# A minibinder for a probable nicotinate-nucleotide adenylyltransferase

The target is a probable nicotinate-nucleotide adenylyltransferase from Verrucomicrobiota.

Target sequence: MGKKIGILGSSFDPIHLKHLIIAQDALEQLQLDKILFIPVAKSPLKPHSPNVSDEDRLRMVKMAIEGMDSFELLDWEIKKGGISYTIDTVKHLQKTYPADKFFWIIGEDQLEQLPQWKNIDELKRLIDFIVVKRPGHSIQFPTSGLHFISSHQFDISSTEIRQRLRDKKTAYPFLPEKVHQYINQNHLYGR

Starting binder: MIKEENLKKFLDDFSEIFDLYTKVNGIKGGEDATPEEKERYKKAKKELFAAFLEPPKYRLYED

In silico complex, binder last:
């Protein structure tokens, strides 16, 4: 029997508590079987490369999800390299797991940008999207292929975390403890 | 003035996020935890709660 797999694609630079909250909310509200964390190699919509190595980002995600049975890491985009287009990842996943159904997690701002995604018409036929609502927005009726969820309000970003680390401030509790330790031990983000 | 609705949402969100946080970090609480584990649990709860209160994390007051 095929599984229902949610996908959280991000730079994870670094992975933080908000990523884990969103993943858990999607898992519970849509009764998914697993969440795949897929670090990007290079985002088509971001102007900057990640601030640390691909290997460091992979290790930090692995540490963050280690104790979470329903969370898994997939390094396919990093191993493939180049620009990470969602359509390419989805075609790979469908070839590898033809019985499973995939749900791509995005924010409301990304929903507004969907018409600009590479091969979006084909992509919409292959997967559904999970849209994380902004606080205070009205719940809308589901449209075919779109599933709206509410996420717990906890307002942190990788940019804020990187700034705290450069300033020699703790990022605890915004990061999993093992991730914070890894950053310190390897002097990432100017530590 | 704290709105009752905002306080309830804050407390519900905090409880669920703290449960996730303890699972992620392997922090044990409850009757079976050792005194060291209970102290770690209390410290983590206090620190996460403080982070939740820092602006602009939650809007407990009317704009």
């Amino acid at each position: 029997m095929g599984k229902k797999i949610g996908i959280l694609g991000s730079s994870f630079d670094p992975i933080h508590l908000k990523h884990l909250i969103i993943a858990q909310d999607a898992l519970e509200q849509l009764q998914l079987d697993k969440i795949l964390f897929i670090p990007v190699a290079k985002s088509p919509l971001k102007p900057h490369s990640p601030n640390v190595s691909d290997e460091d980002r992979l290790r930090m995600v692995k540490m963050a999800i280690e104790g979470m049975d329903s969370f898994e890491l997939l390094d396919w985009e990093i191993k493939k390299g180049g620009i990470s287009y969602t359509i390419d990842t989805v075609k790979h996943l469908q070839k590898t797991y033809p019985a499973d159904k995939f749900f791509w997690i995005i924010g409301e701002d990304q929903l507004e940008q969907l018409p600009q995604w590479k091969n979006i018409d084909e992509l919409k036929r292959l997967i559904d999207f999970i849209v994380v609502k902004r606080p205070g927005h009205s719940i809308q009726f589901p449209t075919s292929g779109l599933h709206f969820i509410s996420s717990h309000q906890f307002d942190i970003s990788s940019t804020e975390i990187r700034q705290r680390l450069r300033d020699k401030k703790t990022a605890y509790p915004f990061l999993p403890e093992k991730v914070h330790q890894y950053i310190n031990q390897n002097h990432l983000y100017g530590r | 003035m704290i709105k009752e609705e905002n306080l309830k949402k804050f407390l519900d969100d905090f409880s669920e996020i703290f449960d996730l946080y303890t699972k992620v970090n392997g922090i044990k609480g409850g009757e079976d935890a050792t005194p060291e584990e209970k102290e770690r649990y209390k410290k983590a709860k206090k620190e996460l709660f403080a982070a939740f209160l820092e602006p602009p994390k939650y809007r407990l007051y009317e704009d």

Every structure and binding effect described here is computed, and none is measured.

## Helix 1 and the middle of helix 2

Q: Trial 1 applies I17->V, V24->W and A44->L to the starting binder, which serves as the reference (the best design so far). I17 rests against target I21 and H152, V24 against target L20 and P176, and A44 grazes target Y172. How does the variant compare?

A: It is far inferior by the score, and no reliable binding arrangement is predicted. Valine may leave a gap at 17, or tryptophan may crowd position 24, but the mutations cannot be judged separately.

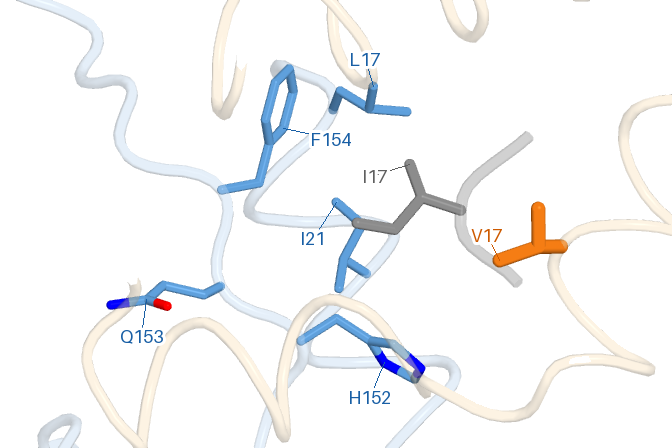
I17->V near target I21, H152 and F154, with the old side chain gray, the new one orange and target residues blue. Only one of the repeated predictions is pictured each time, with dashes for its possible hydrogen bonds; a bond that most other predictions lack is treated as absent in the text.

Q: Trial 2 combines E16->N, Y21->W and N25->Y. E16 hydrogen-bonds to target H152, Y21 lies against target L17, Y172 and P173, and N25 hydrogen-bonds to the backbone of target E177. What happens?

A: By the score, the result is far inferior. Its placement on the target is uncertain. Altering both polar partners while enlarging the ring at 21 may disturb too much of helix 1.

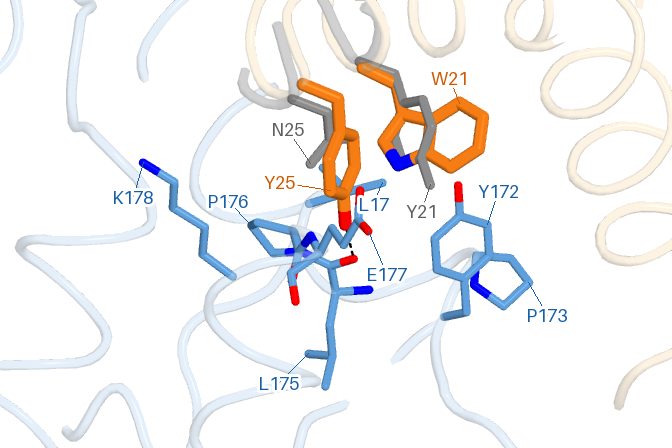
Y21->W and N25->Y near target L17, Y172, P173 and E177.

Q: Trial 3 makes K9->L, V24->L and E47->S. K9 brushes target Q153, V24 meets target L20 and P176, and E47 hydrogen-bonds to target Y172. What is the effect?

A: This variant is far inferior by the score and has no dependable modelled complex. Serine may be too short to reach Y172, and leucine branches differently from valine, though neither explanation is tested alone.

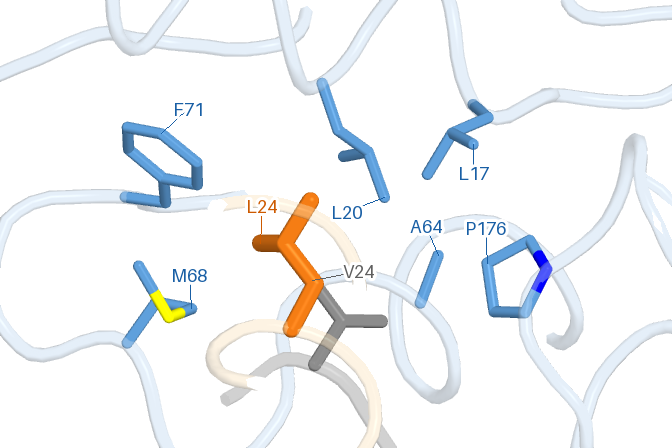
V24->L among target L20, A64, M68 and P176.

Q: Trial 4 brings L20->A, N25->R and E47->V. Binder L20 contacts target L20, I21 and Q24, while N25 and E47 hydrogen-bond to target E177 and Y172, respectively. How does it fare?

A: It comes out far inferior by the score, with its position unresolved. Alanine removes nonpolar surface, and valine's side chain cannot hydrogen-bond. Arginine might seem suited to acidic E177, but asparagine binds that residue's backbone, where geometry probably matters more than charge.

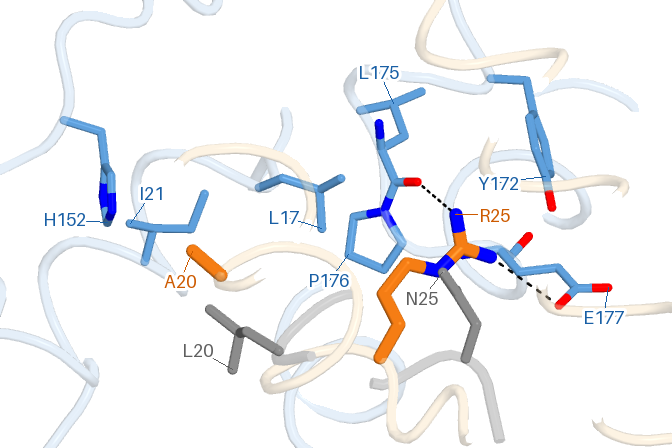
N25->R and L20->A near target I21, P176 and E177.

Q: Trial 5 makes only N25->L. The asparagine leans on target E177 and hydrogen-bonds to its backbone. How does a nonpolar residue of similar size compare?

A: Leucine is far inferior by the score, and the prediction finds no convincing fit. This mutation alone is enough, which suggests that the amide's hydrogen bond matters more than simply filling the space.

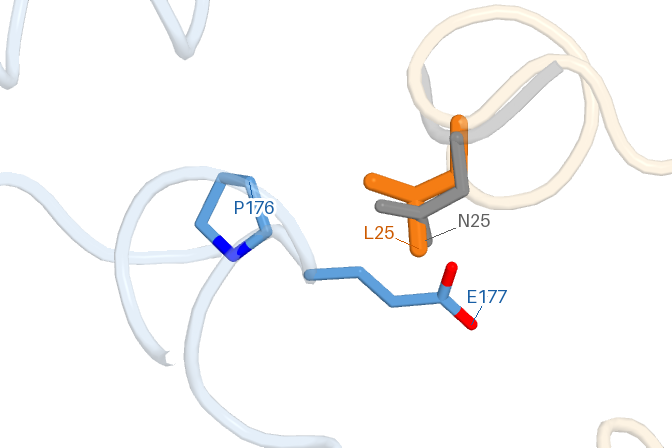
N25->L beside target P176 and E177.

## Helix 1 and the far end of helix 2

Q: Trial 6 combines V24->I, E47->D and P56->S. V24 touches target L20 and P176, E47 hydrogen-bonds to target Y172, and P56 has no lasting contact. What results?

A: The variant is superior by the score and becomes the reference, carrying all three mutations forward. I24 keeps valine's partners, D47 rests on Y172 without the hydrogen bond, and S56 skims target D155. Elsewhere, binder E54 gains a salt bridge to target R164. Binder K57 gains a backbone hydrogen bond with D155 but nears the like-charged R164, and binder L20 loses touch with target L20.

Isoleucine may fill its site better while keeping valine's branching near the backbone, and removing proline may let helix 2 adjust. No single mutation can take the credit.

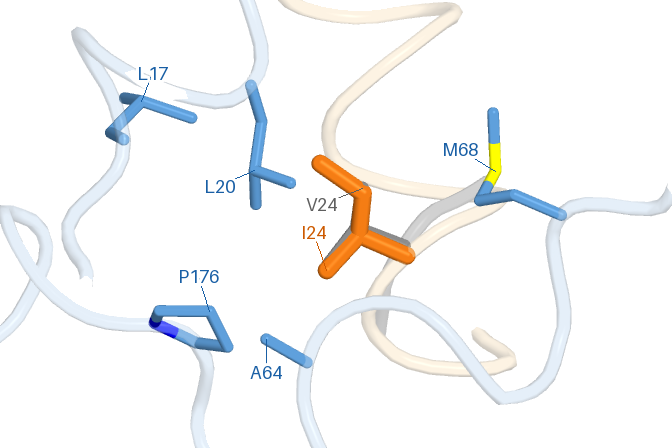
V24->I among target L20, A64, M68 and P176.

Q: Trial 7 makes K57->R. The lysine contacts target F154 and F174, pairs backbones with target D155, forms a salt bridge with target E160 and sits near target R164. What does arginine do?

A: The two are about level by the score, so the reference stays. R57 keeps most of these contacts and adds a hydrogen bond to the D155 backbone, but loses F154. The salt bridge from binder E54 to R164 also goes. The charge is unchanged, and gains and losses plausibly cancel.

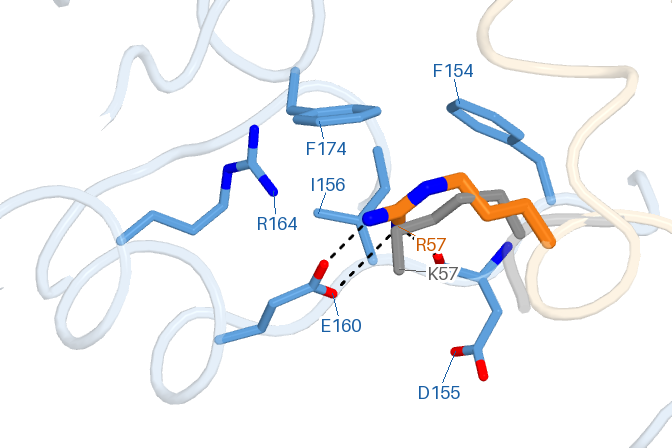
K57->R near target D155, E160, R164 and F174.

Q: Trial 8 makes N25->D, again at the residue that hydrogen-bonds to the backbone of target E177. How does an acid compare with the amide?

A: Aspartate proves far inferior by the score, leaving no trustworthy complex. It has nearly asparagine's shape, but lacks its hydrogen-bond donor and puts a negative charge beside a glutamate. Together with the leucine result, this points to a need for the amide itself.

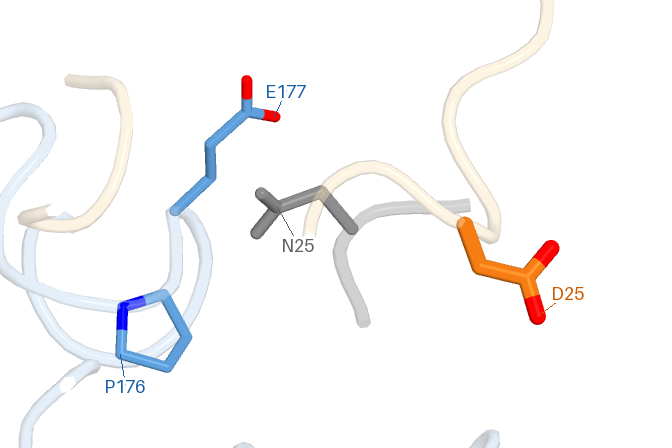
N25->D beside target P176 and E177.

Q: Trial 9 introduces I17->Y, L20->I and E54->Q. I17 touches target I21 and H152, binder L20 touches target I21, Q24 and M68, and E54 pairs with target R164. What follows?

A: A far inferior design by the score, whose binding arrangement remains unclear. Tyrosine may be too bulky at 17, and glutamine lacks the charge for a salt bridge, but their shares are unknown.

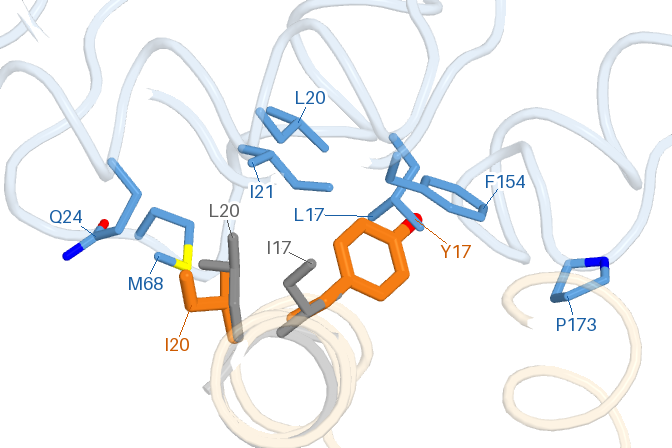
I17->Y and L20->I near target L17, I21, Q24 and F154.

Q: Trial 10 joins E16->D, I24->Q and F52->N. E16 hydrogen-bonds to target H152, I24 sits against target L20 and P176, and F52 against target F154. Where does the variant stand?

A: It stands far inferior by the score and cannot be placed with confidence. Polar amides replace nonpolar side chains at two hydrophobic contacts, a likely cost, although the shorter acid at 16 may also contribute.

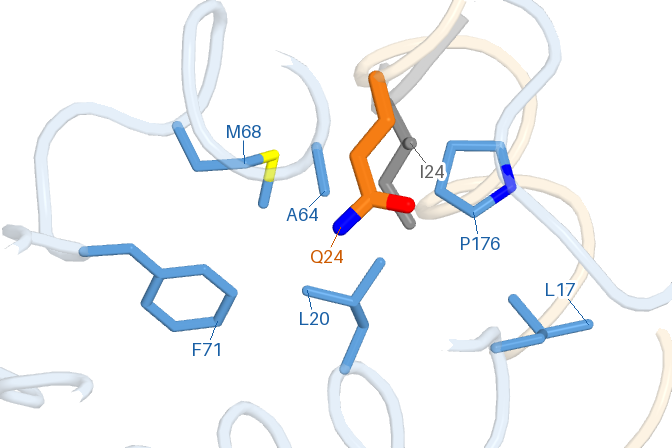
I24->Q among target L20, A64, M68 and P176.

Q: Trial 11 makes D13->F, I27->F and A51->V. D13 contacts target H152, the loop residue I27 lightly touches target E177, and A51 nestles against target P173 and F174. What do larger side chains do here?

A: Together they are far inferior by the score, with no settled binding position. Crowding is one possible cause, particularly where the small A51 already reaches the target.

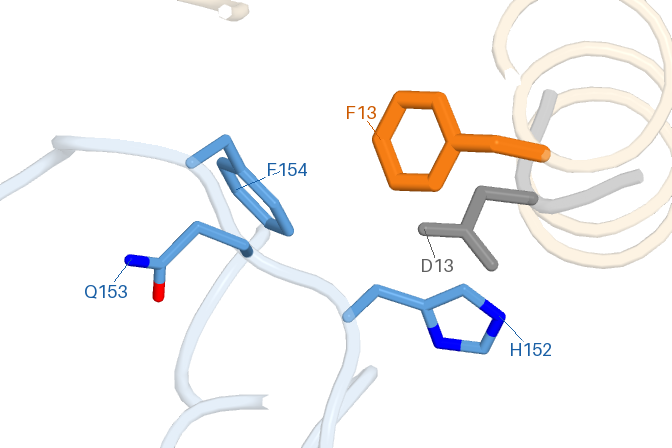
D13->F near target H152, Q153 and F154.

## Helix 2 and the target loop around F154

Q: Trial 12 makes P55->V in helix 2, where the proline has no consistent contact with the target. What is the outcome?

A: Valine is superior by the score and enters the reference. V55 lies against target F154, D155 and F174 and forms a backbone hydrogen bond with D155. Binder L48 now reaches F154 too. Binder K57 gives up its backbone bond to D155 and its salt bridge to target E160, but also moves away from target R164.

Valine supplies a backbone NH that proline lacks, along with a branched nonpolar side chain suited to the phenylalanines. Both probably help.

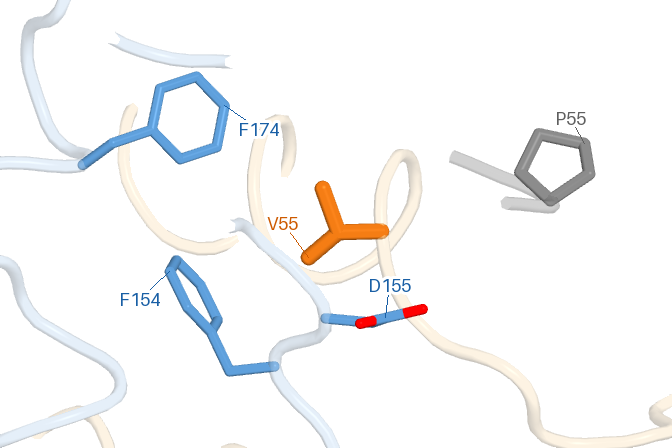
P55->V beside target F154, D155 and F174.

Q: Trial 13 makes L48->F. The leucine touches target F154 and P173. How does an aromatic ring compare?

A: The score marks it as inferior. F48 keeps both partners and also reaches target L17, but binder Y21 loses a hydrogen bond that it makes to target Y172 in the reference. The larger ring may unsettle its neighbours, so an added contact need not mean a better fit.

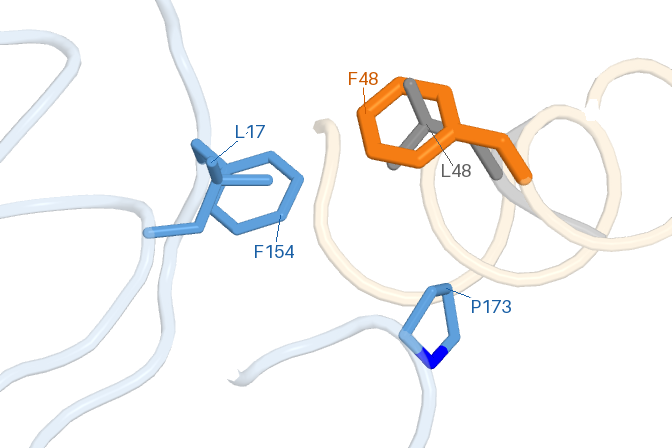
L48->F near target L17, F154 and P173.

Q: Trial 14 makes V55->A. The valine contacts target F154, D155 and F174 and pairs backbones with D155. What happens with a smaller side chain?

A: Alanine is inferior by the score. It retains only the F154 contact, and the backbone hydrogen bond disappears even though alanine has an NH. Removing proline therefore seems to be only part of the benefit, as valine's bulk probably holds the segment in place.

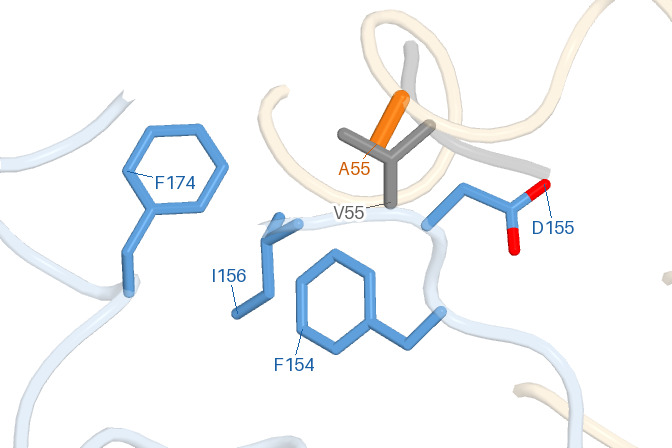
V55->A near target F154, D155, I156 and F174.

## The flanks of both helices

Q: Trial 15 makes L20->Y, R40->Y and K57->Y. Binder L20 meets target I21 and Q24, R40 forms a salt bridge with target E177, and K57 now forms one with target D155 and touches target P135. How do the tyrosines fare?

A: By the score, they are far inferior. Y20 keeps leucine's partners and hydrogen-bonds to target D25, Y40 hydrogen-bonds to E177, and Y57 makes no sustained contact. Binder I24 gains target M68, while binder D13 loses target H152 and binder Y21 loses its bond to target Y172. The neutral hydrogen bonds may not compensate for the lost salt bridges.

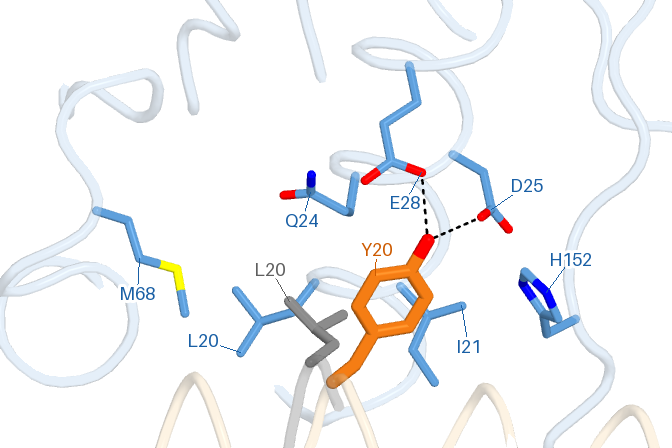
L20->Y near target I21, Q24, D25 and M68.

Q: Trial 16 combines D13->H, N25->Y and D47->F. D13 touches target H152, N25 hydrogen-bonds to the backbone of target E177, and D47 rests on target Y172. What is the result?

A: It is far inferior by the score, and no credible complex emerges. Losing N25 could suffice, given the earlier single mutations there, so little can be concluded about positions 13 and 47.

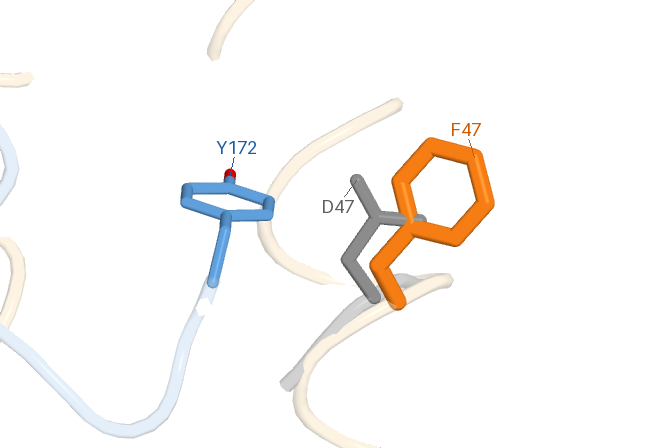
D47->F beside target Y172.

Q: Trial 17 makes D19->K, reversing the charge of a helix 1 residue that has no regular contact with the target. What is the effect?

A: The variant is superior by the score and becomes the reference. K19 also stays clear of the target. Elsewhere, binder D13 gains contact with target Q153 and a hydrogen bond to its backbone, and binder K23 meets target M68. Binder Y21 loses its bond to target Y172 and its contact with target P173. These shifts do not clearly explain the gain, which may reflect an indirect effect on helix 1.

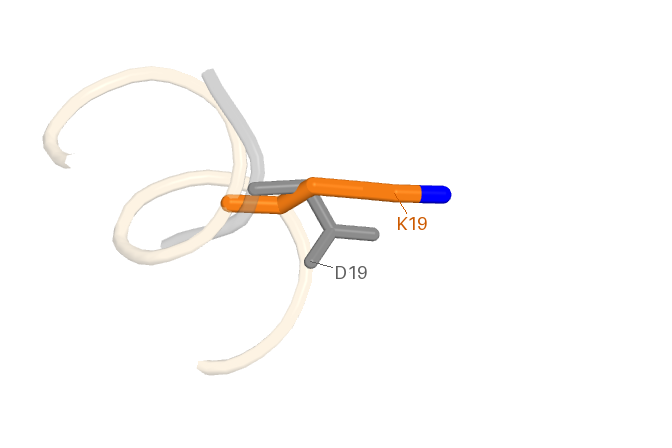
D19->K, with no target residue near enough to be drawn.

Q: Trial 18 makes D13->T, A51->Y and F52->L. D13 touches target H152 and hydrogen-bonds to the backbone of target Q153, A51 meets target P173 and F174, and F52 meets target F154. How does it compare?

A: The combination is far inferior by the score. T13 keeps only H152, Y51 keeps only P173, and L52 still touches F154. Binder Y21 regains P173, but binder D47 loses a hydrogen bond to target Y172, L48 loses F154, and E54 loses its salt bridge to target R164. Tyrosine at 51 may push helix 2 away, though it is not tested alone.

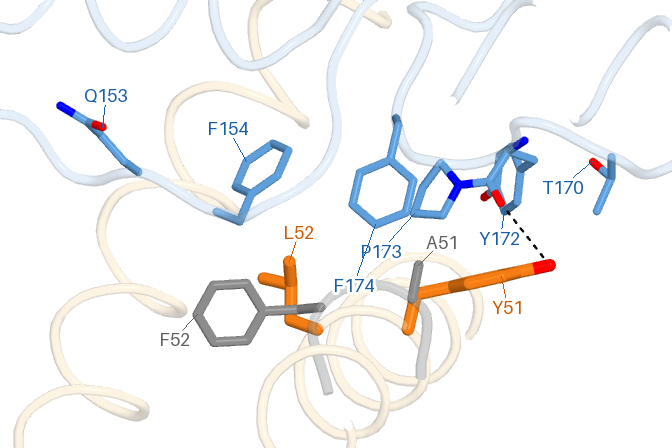
A51->Y and F52->L near target F154, Y172, P173 and F174.

## What the target wants from a binder

The best design comes from trial 17. It carries D19->K, V24->I, E47->D, P55->V and P56->S, is far superior to the start by the score, and has a confidently predicted interface.

Final binder: MIKEENLKKFLDDFSEIFKLYTKINGIKGGEDATPEEKERYKKAKKDLFAAFLEVSKYRLYED

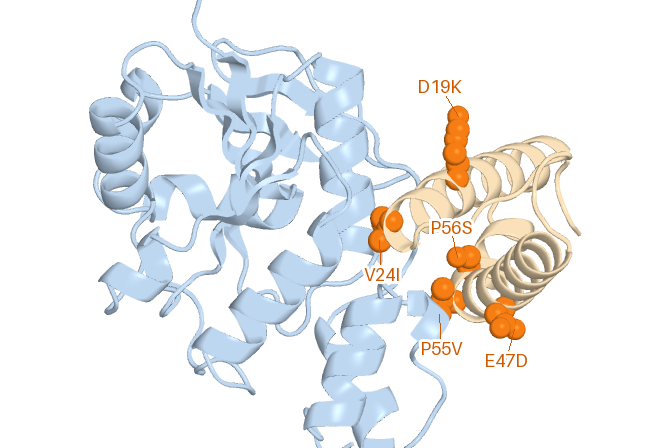
The final complex, with the target pale blue, the binder pale orange and side chains that differ from the start as orange spheres.

The predictions favor a nonpolar core of closely matched shapes. On helix 1, binder I17, L20, Y21 and I24 cover target L17, L20, I21 and P176. On helix 2, binder L48, A51, F52 and V55 cover target F154, P173 and F174. Single mutations support valine over proline or alanine at 55, and leucine over phenylalanine at 48. Isoleucine at 24 and a small residue at 51 are supported only by combined mutations.

Around this core, the predictions most clearly favor asparagine at binder position 25, bonded to the backbone of target E177. The final model also pairs binder R40 with target E177 and binder E54 with target R164. Binder K43 and D47 hydrogen-bond to target Y172, and binder D13, Y58 and R59 to target Q153. Lysine is preferred to aspartate at 19, for unclear reasons, while lysine and arginine perform alike at 57 where tested.

The predictions argue against replacing N25 or shrinking V55. More tentatively, they discourage trading salt bridges for neutral groups, placing polar residues in the core, or adding large rings where a smaller side chain already fits.